# Mutations in a minibinder against phosphoheptose isomerase

The starting design is a 92-residue helical minibinder modelled against phosphoheptose isomerase from Eubacteriales, which it meets mainly through helices 1 and 4. All structures and changes in binding described here are computed, and none has been measured.

Target sequence: MKQSSVEFIEQFKKENPALLEQAGCAGEAVELLAQCYHSGGKVLVCGNGGSASDSEHIVGELMKGFIKKRPLDHCELERLEQNTKDEAELKWMGENLQRGLPAISLVSQSALLTAFANDAEPKLVFAQQVMGYGQERDIFIGLSTSGNSENVVYGAKAAKSQGMDVISFTGARDSRLSEISSVVLRSNETETYKVQEEHIKLYHLICAVLENEMFER

Starting design: GRHDTPAGARLMAANAELYRLLIMTDDDDPAGRAEVHRVARQANEALQEVMANDPNEAARARAEELGRSLTPDMDSDEVMDWLSEVVKLMNS

On binder helix 1, M12, N15 and A16 lie along target T114, A117 and N118, while Y19 and I23 cover a hydrophobic patch around target L113. Binder D26, in the following loop, hydrogen-bonds to the backbone of target G50. Helix 4 runs across target N118 and E121 to K123. Each round mutates the current lead, initially this design, and is compared with it.

## Round 1: I23Y/D26F/D28I

I23Y/D26F/D28I is far inferior by the score. No reliable pose emerges, so the new contacts are unknown. Binder I23 had rested against target V107, L113 and F126, with a backbone hydrogen bond to G49, while loop residue D28 only grazed the target. Aromatic rings at 23 and 26 may crowd this site, but no single mutation can be blamed.

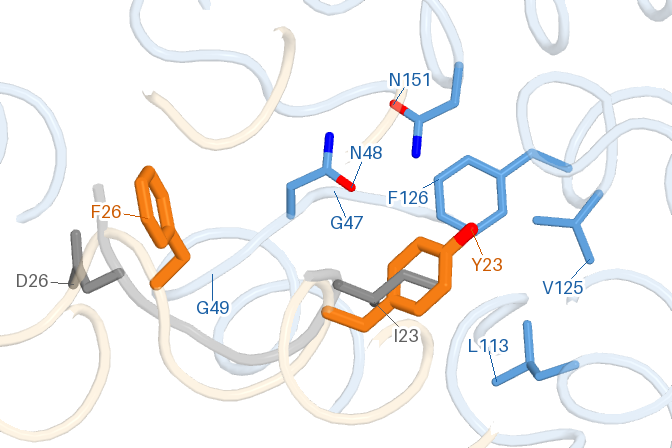
I23Y and D26F near target G49, L113 and F126, with old side chains gray, new ones orange and target residues blue. The close-ups each come from a single predicted structure, whose polar contacts are dashed; a bond that most other predictions lack is treated as absent in the text.

## Round 2: Y19M

Y19M proves far superior by the score and becomes the current lead. Methionine keeps the tyrosine's contacts with target L113, A117, P122 and V125, giving up its hydrogen bond to the P122 backbone. A flexible, nonpolar chain probably fits this patch better than a rigid ring. Elsewhere, binder D28 gains a hydrogen bond to target T192, and binder D77 meets target E150.

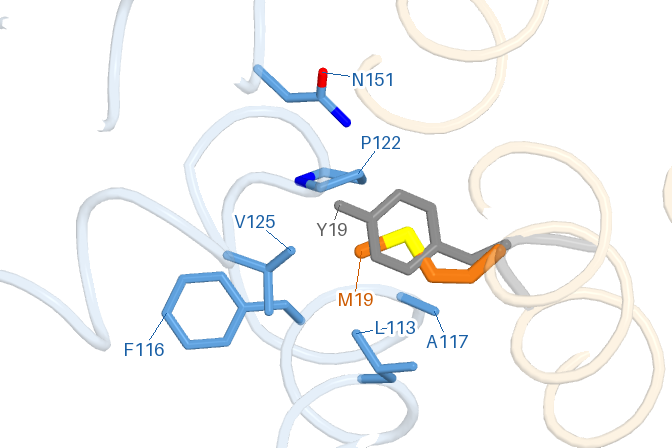
Y19M among target L113, F116, A117, P122 and V125.

## Round 3: I23W/T25H/N91Q

With I23W/T25H/N91Q, the design is far inferior by the score. It cannot be placed on the target with confidence. Binder T25 had only brushed target G49, whereas N91, on helix 4, had bonded to the target N118 backbone. A second failure involving an aromatic at 23 suggests limited room there, although neither round isolates it.

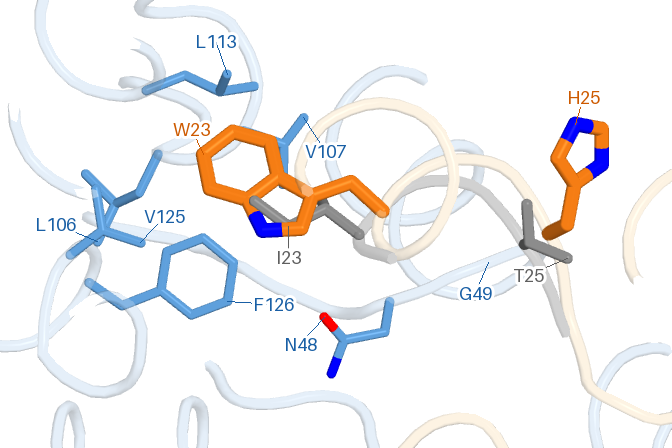
I23W and T25H near target G49, V107, L113 and F126.

## Round 4: M12N/N15F/D28Y

The score rates M12N/N15F/D28Y far inferior. On helix 1, N12 scarcely reaches target N118, and F15 still touches target A117 but cannot make the asparagine's hydrogen bond to N118. Binder Y28 trades a bond to target T192 for one to Q196. Losing both holds on N118 is a plausible cause, and binder M19 also slips off target A117.

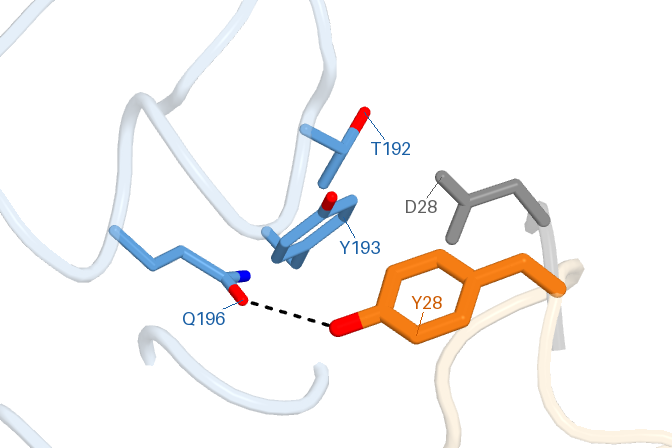
D28Y beside target T192, Y193 and Q196.

## Round 5: L83F

L83F leaves the score essentially level and is not kept. On helix 4, leucine touched target P122, and phenylalanine reaches A117 as well. The site apparently accepts a larger hydrophobe without rewarding it.

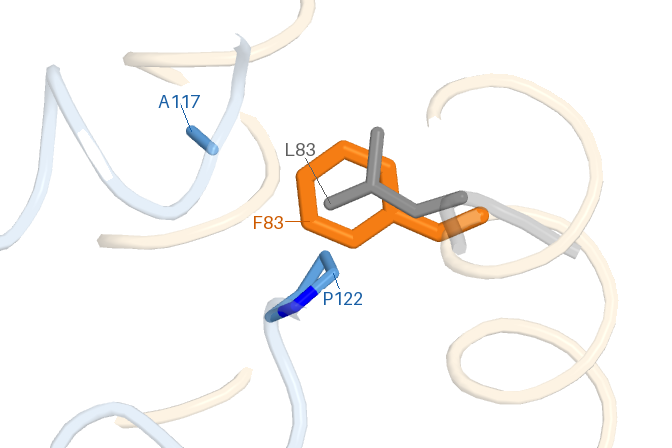
L83F next to target A117 and P122.

## Round 6: D77E

D77E is superior by the score and joins Y19M in the current lead. The helix 4 aspartate lay against target E150 and made a backbone hydrogen bond to target K123. Glutamate, one carbon longer, instead bonds to the E150 backbone, though the two negative charges remain close. The extra reach may account for the gain.

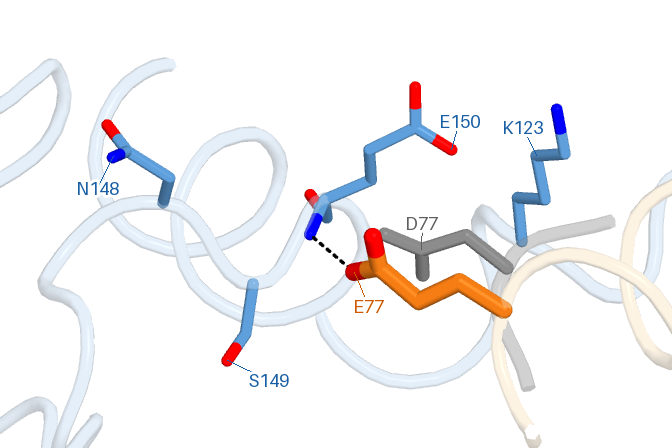
D77E near target K123, S149 and E150.

## Round 7: M19L/D28E/S84N

M19L/D28E/S84N comes out inferior by the score. In the current lead, binder M19 also reaches target F116, while the branched leucine misses both F116 and V125. Binder I23 loses target L113, and binder D26 loses its bond to target G50. New contacts from binder E28 to target T192, and binder N84 to target P122 and K123, do not compensate. Poorer filling of the hydrophobic patch is one likely contributor.

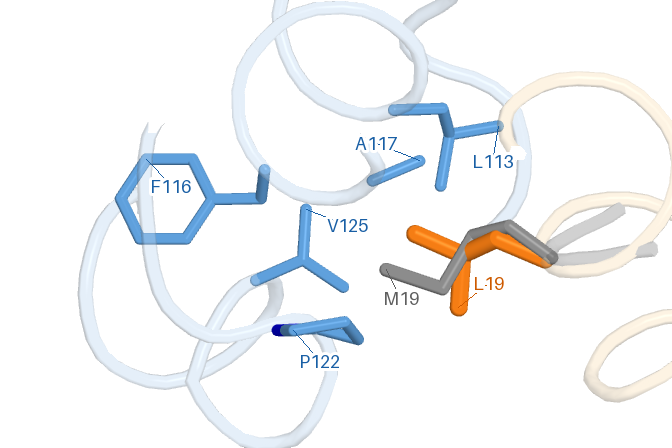
M19L among target L113, F116, A117, P122 and V125.

## Round 8: E45D

The score is about the same with E45D, which is dropped. Neither acid at this helix 2 position makes a lasting contact with the target.

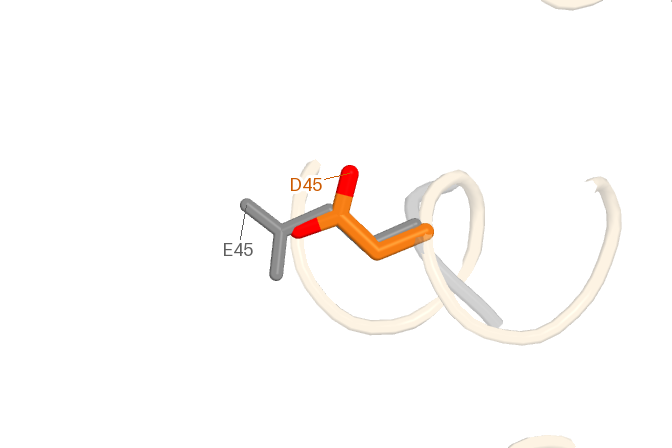
E45D, with no target residue near enough to draw.

## Round 9: D26N/D28N/V87I

D26N/D28N/V87I is inferior by the score. Binder N26 keeps the bond to the target G50 backbone but loses one that D26 makes to target Q196 in this lead, while binder N28 bonds to target T192. On helix 4, I87 adds target A117 and D119 to valine's N118 and P122, yet binder M19 loses target F116. The larger residue may disturb the packing nearby.

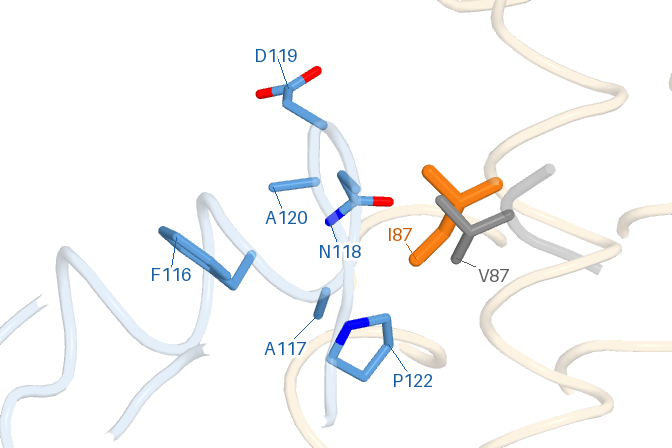
V87I beside target A117, N118, D119 and P122.

## Round 10: R20K/E77K/V87I

By the score, R20K/E77K/V87I is far inferior. Binder K20 only grazes target S110 and L113, where arginine had no stable contact. Binder K77 might be expected to pair with target E150, but it hardly touches it, and the backbone bond is lost. Binder I87 reaches target A117, and M19 again loses target F116. That recurrence casts suspicion on isoleucine without proving it responsible.

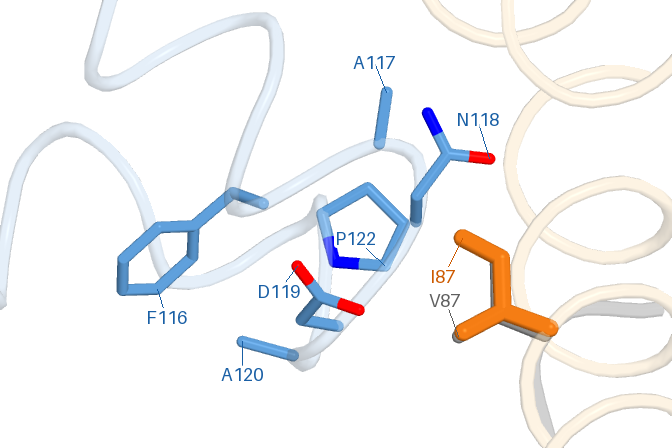
V87I near target F116, A117, N118 and P122.

## Round 11: D81S

D81S makes no appreciable difference to the score, and the current lead stands. On helix 4, a salt bridge to target K123 becomes a hydrogen bond, and an acid close to target E150 disappears. The lost attraction and the relieved repulsion may cancel.

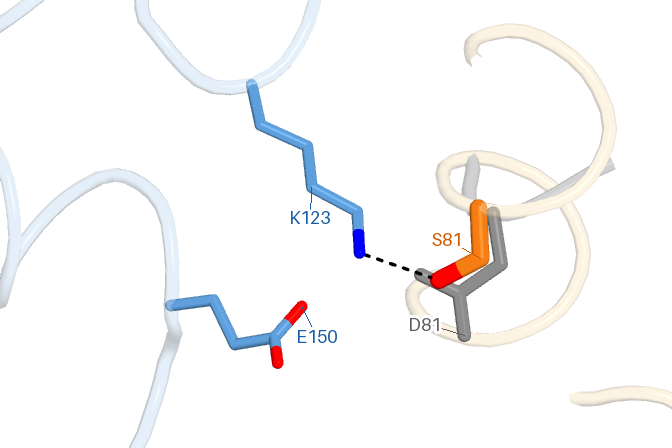
D81S with target K123 and E150.

## Round 12: D26E/D28S/E77P

D26E/D28S/E77P scores about level with the current lead and is set aside. Binder E26 retains the bonds to target G50 and Q196, while S28 and P77 have no persistent contacts. The bond from position 77 to target E150 thus seems dispensable here, perhaps because the neighbouring repulsion goes with it.

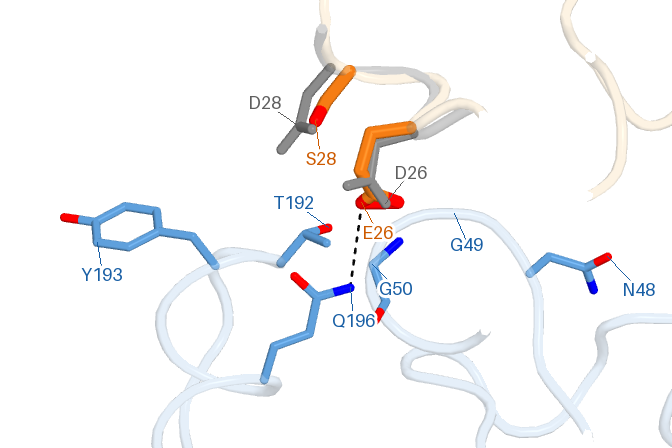
D26E and D28S near target G49, G50, T192 and Q196.

## Round 13: E77D/V79I/V87A

Neither superior nor inferior by the score, E77D/V79I/V87A is not carried forward. Binder D77 resumes its earlier contacts, position 79 stays off the interface, and A87 keeps target N118 but loses P122. Binder K88 gains a salt bridge to target E121, and binder D28 a bond to target T192. Such gains may offset undoing D77E.

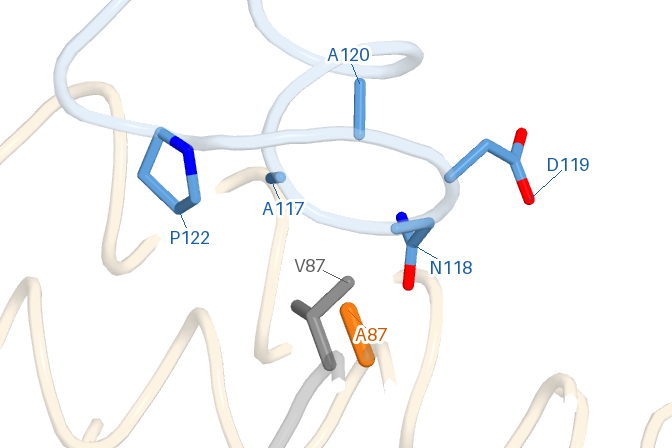
V87A beside target N118 and P122.

## Round 14: E64A

E64A has no clear effect on the score and is discarded. This helix 3 position has no steady target contact with either side chain.

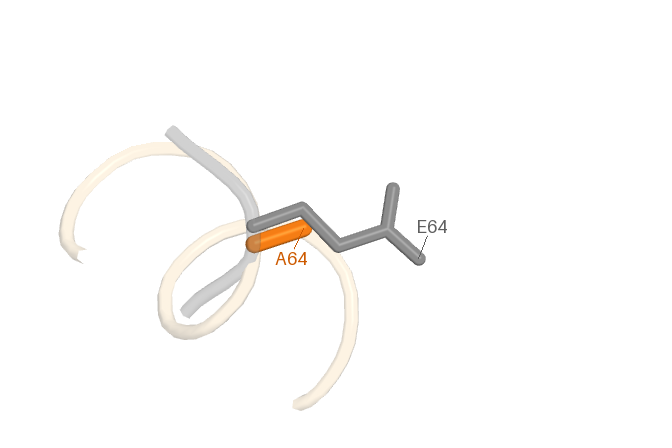
E64A, with no target residue within drawing distance.

## Round 15: H3K/A9Q/D81S

H3K/A9Q/D81S is superior by the score, and all three mutations enter the current lead. In the N-terminal loop, where histidine made no stable contact, K3 forms a salt bridge with target D119 and a hydrogen bond to the target N118 backbone. Binder Q9, on helix 1, stays clear of the target, and S81 again bonds to target K123. Since D81S alone was neutral, the lysine is the likeliest source of the gain, though it is not tested separately.

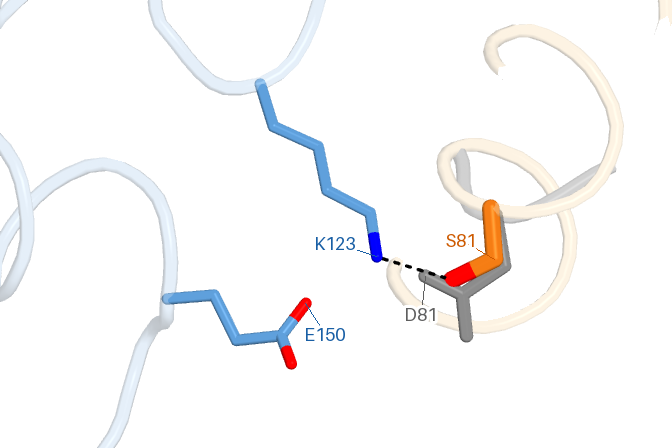
D81S near target K123 and E150.

## Round 16: S84E

S84E yields a design inferior by the score. The helix 4 serine hydrogen-bonded to target E121. Glutamate gains a salt bridge with target K123 and touches P122, but puts a negative charge beside E121, and binder E77 loses its bond to target E150. The repulsion and lost bonds probably outweigh the new ion pair.

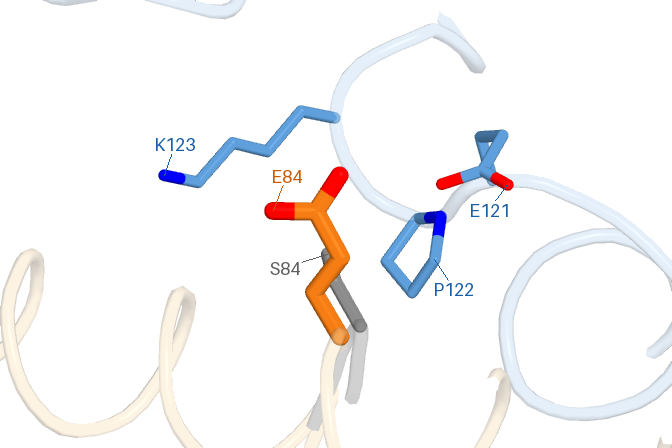
S84E among target E121, P122 and K123.

## Round 17: L83V

The score finds L83V inferior. Leucine lay against target P122, whereas the shorter valine makes only glancing contact with P122 and A117, and binder M19 loses target F116. As phenylalanine was tolerated, this position seems to need at least leucine's reach.

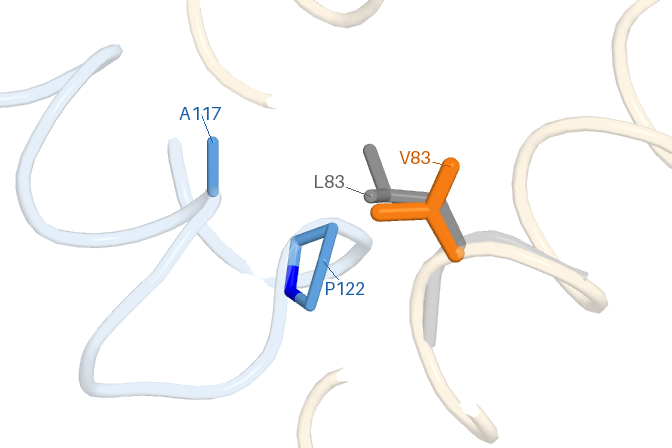
L83V next to target A117 and P122.

## The final design

The best design carries H3K/A9Q/Y19M/D77E/D81S. It is far superior to the start by the score, and its interface is predicted with confidence.

Final sequence: GRKDTPAGQRLMAANAELMRLLIMTDDDDPAGRAEVHRVARQANEALQEVMANDPNEAARARAEELGRSLTPDMDSEEVMSWLSEVVKLMNS

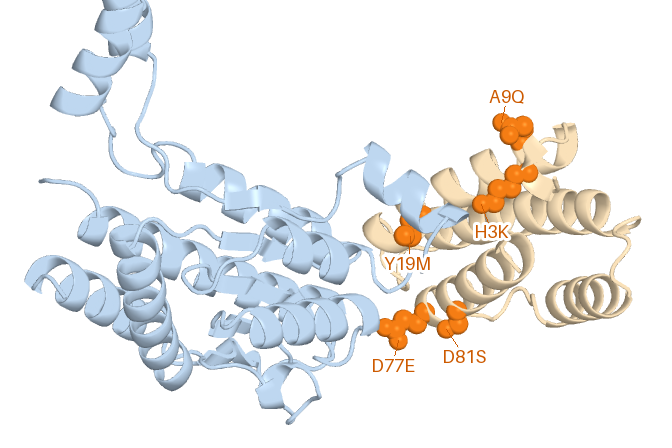
The final complex, with the target pale blue, the binder pale orange and the side chains that differ from the start as orange spheres.

## What the target wants from a binder

The predictions favor close-fitting nonpolar side chains on the target patch formed by V107, L113, F116, A117, P122, V125 and F126. On the binder, this means flexible methionine at 19, the clearest single gain, with isoleucine at 23 and leucine or phenylalanine at 83.

Around that patch, the favored designs hold target N118 through binder M12, N15 and N91, and reach the target G50 backbone with an acid at 26. Lysine at 3 complements target D119, and neutral serine at 84 suits target E121. Near target E150, glutamate at 77 is preferred to aspartate in a direct comparison, while 81 accepts aspartate or serine.

The predictions disfavor shortening binder residue 83 or putting glutamate at 84. Aromatics at 23, leucine at 19, isoleucine at 87 and lysine at 77 also warrant caution, although each appears only alongside other mutations. The changes tried away from the interface, at 45 and 64, bring no predicted benefit.